The target is a DUF3224 domain-containing protein from Saccharophagus degradans.

Target sequence: MQIKGTFNVSQWQETTHVEAPRKMSSAKVQYQLAGDIEGVTDIVYAMCYLSESQAVFQGVHQVSAIINGKKGTFAMLENGEFIAPATSGTWQIVKGSGTEELTNIAGEGTFKAEHGGEMKYELNIRV

Starting binder: MTKVIQRMFEVAENEPDLLLSLYDDPDAVAAYFGKLFPEESIGSIKFQFLMHDEQIKKLAEEKR

Here is the predicted structure of the unmutated complex.
Amino acid sequence: MQIKGTFNVSQWQETTHVEAPRKMSSAKVQYQLAGDIEGVTDIVYAMCYLSESQAVFQGVHQVSAIINGKKGTFAMLENGEFIAPATSGTWQIVKGSGTEELTNIAGEGTFKAEHGGEMKYELNIRV
Amino acid sequence: MTKVIQRMFEVAENEPDLLLSLYDDPDAVAAYFGKLFPEESIGSIKFQFLMHDEQIKKLAEEKR
Repeated sequence: MQIKGTFNVSQWQETTHVEAPRKMSSAKVQYQLAGDIEGVTDIVYAMCYLSESQAVFQGVHQVSAIINGKKGTFAMLENGEFIAPATSGTWQIVKGSGTEELTNIAGEGTFKAEHGGEMKYELNIRV
Repeated sequence: MTKVIQRMFEVAENEPDLLLSLYDDPDAVAAYFGKLFPEESIGSIKFQFLMHDEQIKKLAEEKR
């Protein structure tokens, strides 16, 4: 089943590990999720800034959410890139990570955002 | 919140017209805040701005 919505940053704490020749950092981040997913995701990112306009990153999510009235948590793996003025990437639900009413959740999808626009997600899930 | 993002919210609140004059041009945003935080890379400033830009604009429009 296809689910979609938006998200917004509620926390962003970044720590630089390598300053040069390309900045590498980690970040503790939280998004508030709205739309078909109603909840919060807590994320740890690893990031590498390739230029003034480009970065690549990976993250692990712990999502706490309600989806179609079903409550629970699940993990996701994220791969993404920032190419100014936009960011995009993939979310992959970790099979077997679901809890409560979401125990059997699986699926994958994408996220994207452009400057001035909403930050959007779209997943194809199985519950 | 990082120091550079905290300053962006402070400028949006206290000098909303200045923030809004830069808003539509992420390169101009990065140039302005990059001078204030020379230890931050321009790419990091642009990415952090992208991830908070709607919230920053909303605050500036509220305070204008």

All structures and outcomes here are computed predictions, with no experiment to confirm them.

## Trial 1: Y23D and D53H

Binder residues Y23 and D53 both pack against and hydrogen-bond to target H115, and D53 also bonds to the backbone of target G116. Mutating both sharply reduces predicted binding, leaving no reliable pose. Disturbing H115's partners together may be responsible, though their effects cannot be separated.

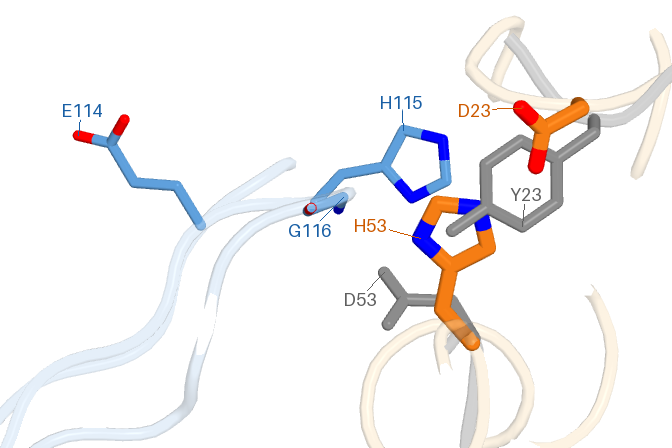
Y23D and D53H overlaid on the earlier pose near target E114, H115 and G116, with old side chains gray, new ones orange and target residues blue. Throughout, dashed lines are the polar contacts of just the one model drawn; the description keeps to bonds found in a majority of the models.

## Trial 2: T2R and K46S

Binder T2 grazes target W12 and E14, while K46 hydrogen-bonds to target S53 and rests on F82. Predicted affinity decreases. R2 finds no lasting partner, and S46 keeps the F82 contact but loses the bond, perhaps because serine is too short.

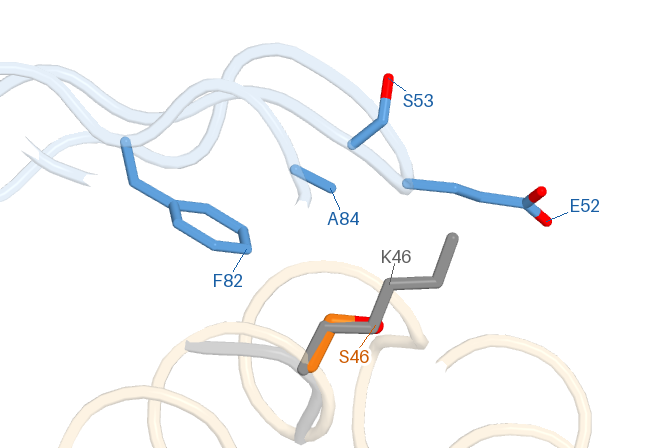
K46S beside target E52, S53, F82 and A84.

## Trial 3: Q48Y and M51I

Binder Q48 only brushes target W12 and E14, whereas M51 packs among target V9, W12, Y31 and M119. The variant is expected to be a stronger binder and becomes the incumbent. Y48 lies against W12 and E14 and hydrogen-bonds to target E14 and K23, while I51 loses V9 and Y31. Tyrosine probably drives the gain, since its ring and hydroxyl suit a partly aromatic, partly charged surface.

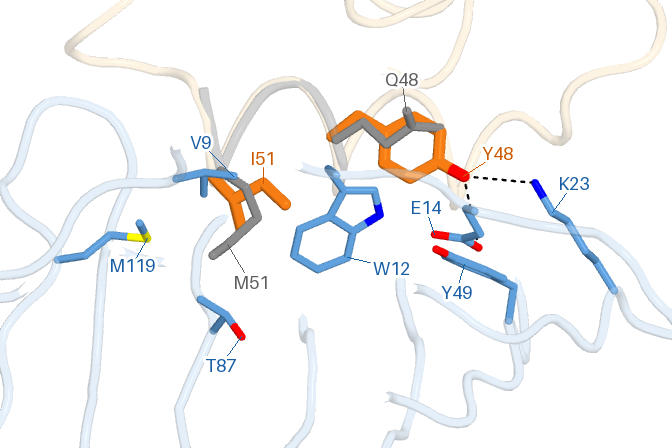
Q48Y and M51I among target V9, W12, E14, K23, Y49 and M119.

## Trial 4: I51M and I56L

Binder I51 touches target W12 and M119, and I56 has no stable target contact. Predicted binding is improved, so the incumbent now carries Q48Y and I56L, with methionine back at 51. M51 regains target V9 and Y31, suggesting that a long, flexible side chain fits this hydrophobic patch better than a branched one. L56 stays off the target, although it could contribute indirectly.

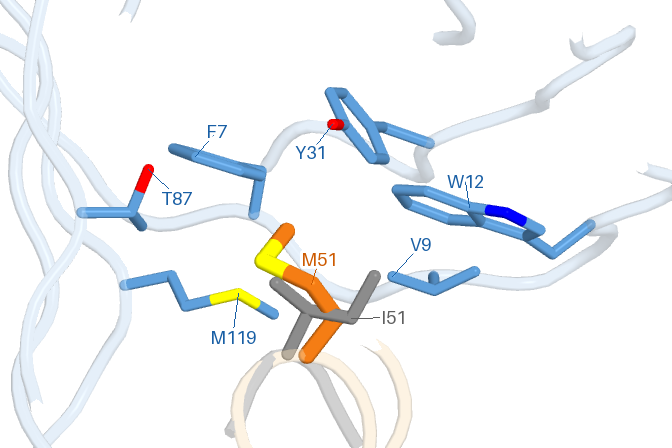
I51M among target F7, V9, W12, Y31, T87 and M119.

## Trial 5: K46Q and E54R

Binder K46 hydrogen-bonds to target S53 and the E52 backbone and packs on F82. Binder E54 rests on target G117 and bonds to the E118 backbone. The pair is computed to be unfavorable. Q46 keeps S53 and F82, and R54 lies along target G116 to E118, but both backbone bonds disappear, which may explain the decline.

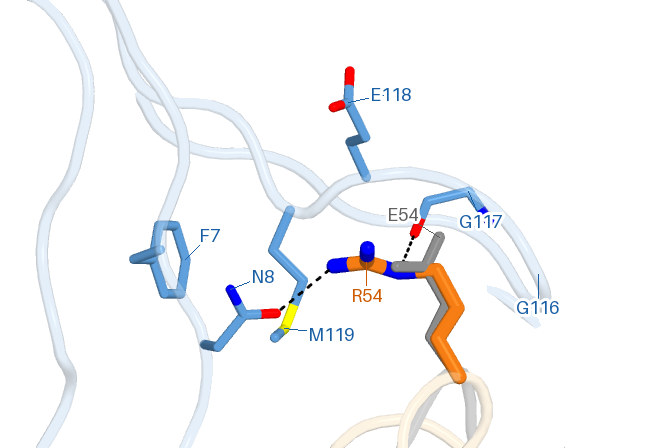
E54R near target G116, G117, E118 and M119.

## Trial 6: L50M and D53K

Binder L50 nestles among target F82, P85, A86, T87, E114 and H115, while D53 bonds to H115 and the G116 backbone. Predicted affinity decreases greatly. M50 touches only target F82 and A113, K53 shifts to the H115 backbone and G117, and binder Y23 and P26 lose H115 altogether. The arrangement around that histidine appears to unravel, through either mutation or both.

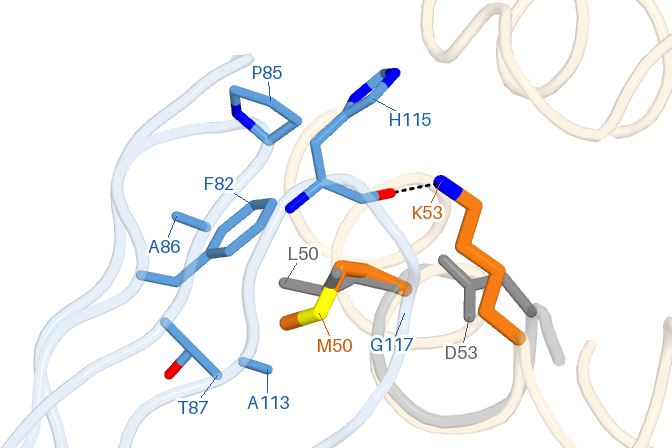
L50M and D53K near target F82, P85, A113, H115 and G117.

## Trial 7: Y48R and L50R

Binder Y48 engages target W12, E14 and K23, and L50 fills the site between target F82 and H115. The variant is expected to be a far weaker binder, and its placement is uncertain. Plausibly, arginine at 50 forces a charge into a site suited to leucine, while arginine at 48 gives up the ring and approaches the positive K23.

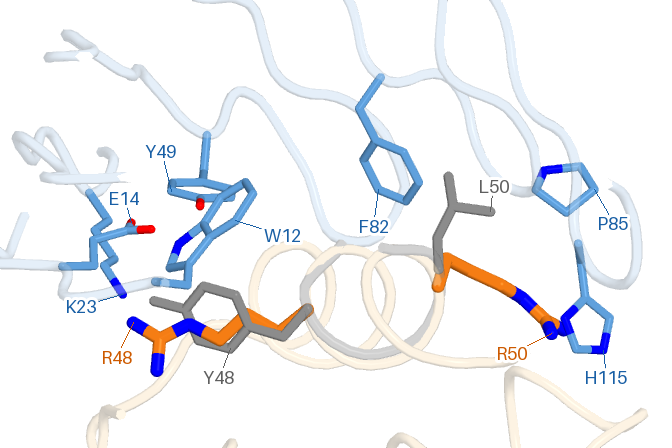
Y48R and L50R overlaid on the earlier pose near target W12, E14, K23, F82 and H115.

## Trial 8: S41M and E54S

Binder S41 makes glancing contact with target K23 and Y49, and E54 meets target G117 and E118. These mutations are expected to reduce affinity. M41 bonds to K23 through its backbone, but binder E40 loses its salt bridge to that lysine. S54 makes no lasting contact, probably for lack of reach. Either loss could matter.

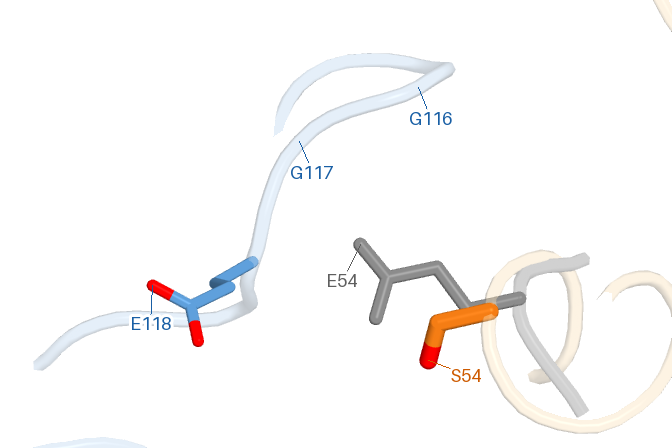
E54S beside target G116, G117 and E118.

## Trial 9: D53N and E54Q

Binder D53 contacts target H115 and G116, and E54 contacts target G117 and E118. With both acids changed to amides, predicted binding is essentially unchanged, and the incumbent stays. N53 gives up H115 but bonds to the G116 and G117 backbone, and Q54 also bonds to the G116 backbone. Amides can donate hydrogen bonds as well as accept them, so the new bonds may offset those lost.

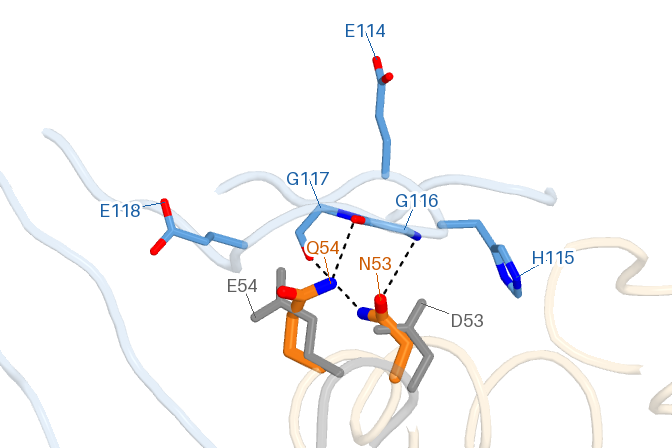
D53N and E54Q along target E114 to E118.

## Trial 10: Y23S and G43Q

Binder Y23 lies against target H115, and G43 skims target Y49, S51, E52 and F82. Predicted binding is severely reduced, and no dependable pose emerges. Serine removes the ring beside H115 and glutamine may crowd the space next to the glycine, but both explanations are tentative.

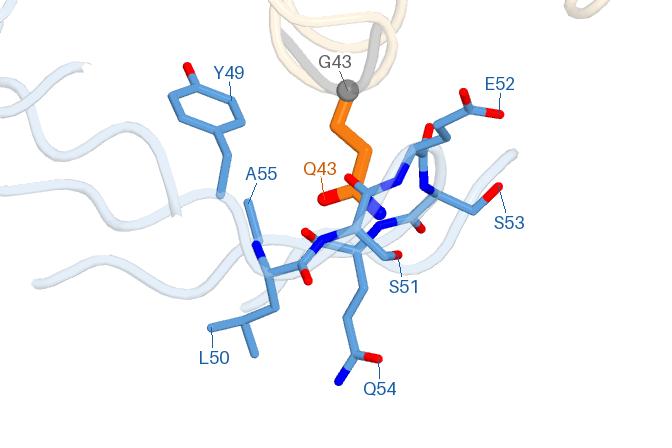
G43Q overlaid on the earlier pose beside target Y49, S51, E52 and S53.

## Trial 11: I5L and Y23F

Binder I5 packs on target W12, while Y23 packs on target H115 and bonds to it through the binder's backbone. The pair is computed to be strongly unfavorable. L5 still touches W12, and F23 touches target H115 and G116, but the bond to H115 is gone, as is binder P26's contact there. These modest shifts do not readily explain so large a drop.

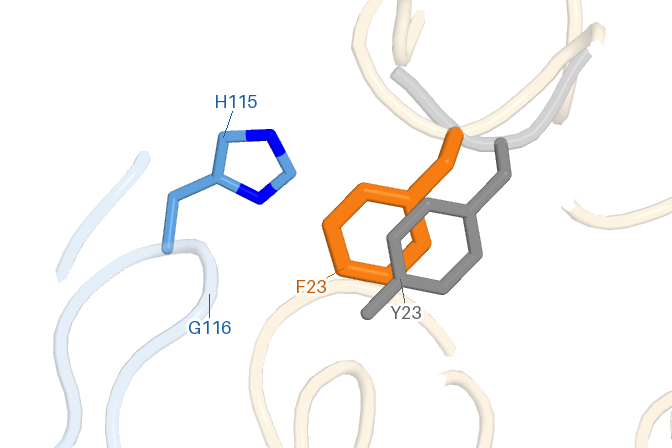
Y23F beside target H115 and G116.

## Trial 12: D24T and E40Y

Binder D24 sits at the edge of target H115, and E40 forms a salt bridge with target K23. Predicted affinity decreases steeply, with no trustworthy pose. Tyrosine cannot preserve the charge pair, which is one plausible cause, but D24T could also disturb the binder's own loop.

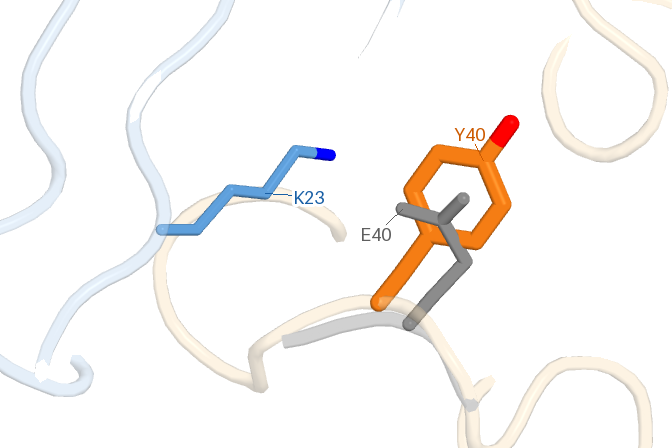
E40Y overlaid on the earlier pose near target K23.

## Trial 13: I42L and G43A

Binder I42 packs on target E52, and G43 lightly touches the surface around target Y49 and E52. Predicted binding is about the same, so neither mutation is kept. L42 retains E52, while A43 packs on target Y49, E52 and S53 and forms a backbone-to-backbone bond with E52. A methyl group seems to fit, though the extra contacts bring no evident gain.

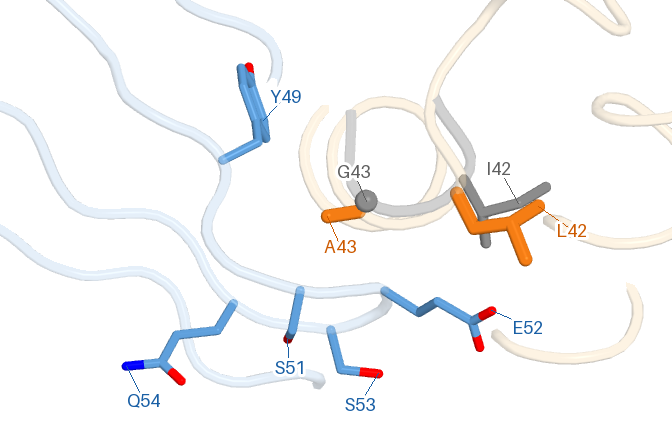
I42L and G43A beside target Y49, S51, E52 and S53.

## Trial 14: E40K and K46E

Binder E40 pairs with target K23, and K46 contacts target E52, S53 and F82. Reversing both charges is expected to reduce affinity drastically, and the binder can no longer be placed with confidence. Repulsion is a reasonable guess, since the earlier pose would put K40 near target K23 and E46 near target E52.

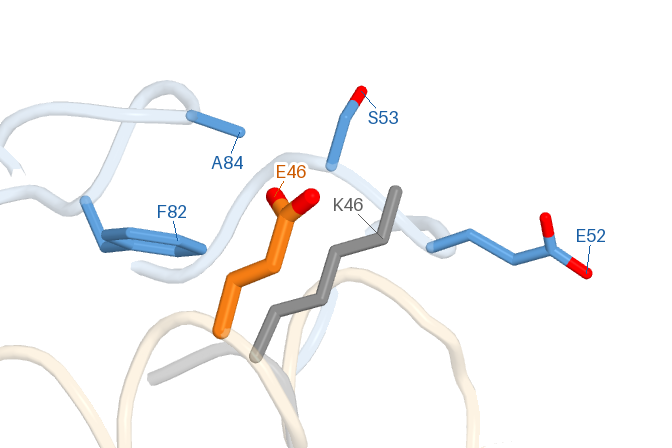
K46E near target E52, S53, F82 and A84.

## Trial 15: S41I and L50Y

Binder S41 scarcely meets target K23 and Y49, while L50 is surrounded by target F82, P85 to T87, E114 and H115. The variant is expected to be a weaker binder. I41 now packs on K23 and Y49. Y50 keeps F82, P85 and H115 and adds target A84, but loses A86, T87 and E114, suggesting that the ring fits less snugly than leucine.

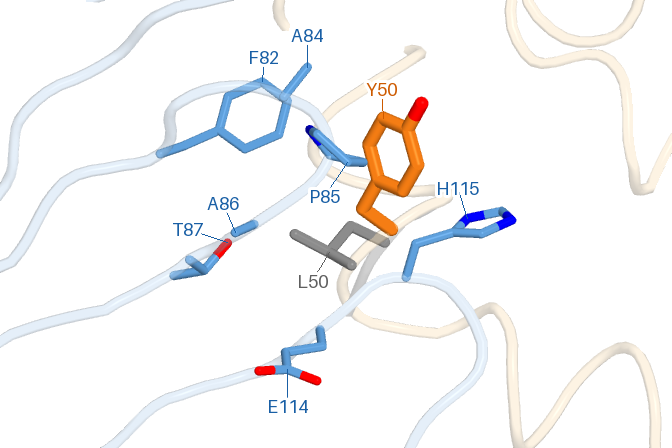
L50Y among target F82, A84, P85, A86, T87, E114 and H115.

## Trial 16: H52F and E54Q

Binder H52 packs on target V9 and W12, and E54 contacts target G117 and the E118 backbone. Predicted affinity increases, and this variant becomes the incumbent. F52 meets the same residues with a more hydrophobic ring, which probably suits them. Q54 keeps G117, bonds to the target G116 backbone and removes a negative charge near E118. Neither mutation is tested alone, so the credit is uncertain.

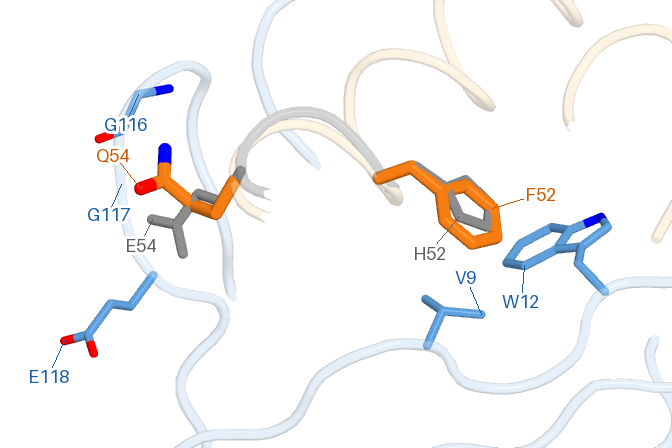
H52F and E54Q near target V9, W12, G116, G117 and E118.

## The overall best design

The trial 16 design carries Q48Y, H52F, E54Q and I56L. Its interface is modelled with confidence, and it is expected to be a much stronger binder than the starting design.

Final binder: MTKVIQRMFEVAENEPDLLLSLYDDPDAVAAYFGKLFPEESIGSIKFYFLMFDQQLKKLAEEKR

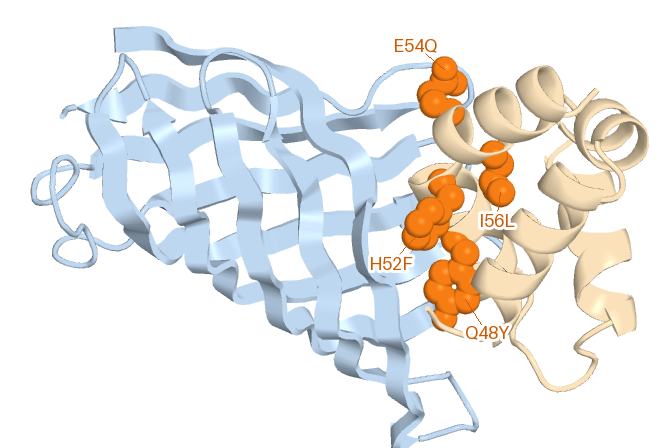
The final complex, with the target pale blue, the binder pale orange and side chains that differ from the start as orange spheres.

## What the target wants

The predictions favor a hydrophobic face on the binder's fourth helix. Binder F47, never mutated here, packs on target W12, M47, Y49, F57 and F82. Around it, the preferred residues are leucine at 50 between target F82 and H115, methionine at 51 reaching target V9 and Y31, and phenylalanine at 52 against target V9 and W12. Tyrosine at 48 combines packing on W12 with hydrogen bonds to target E14 and K23.

At the edges, the predictions favor keeping binder Y23 and D53 against target H115, E40 opposite target K23, and K46 beside target E52 and F82. Glutamine at 54 suits the backbone of the target's glycine-rich loop, and asparagine at 53 appears tolerable alongside it, as does alanine at 43.

They argue against replacing binder Y23 or L50, reversing the charges at 40 and 46, placing histidine or lysine at 53, and using arginine or serine at 54. Because every trial pairs two mutations, these preferences for individual positions remain inferences.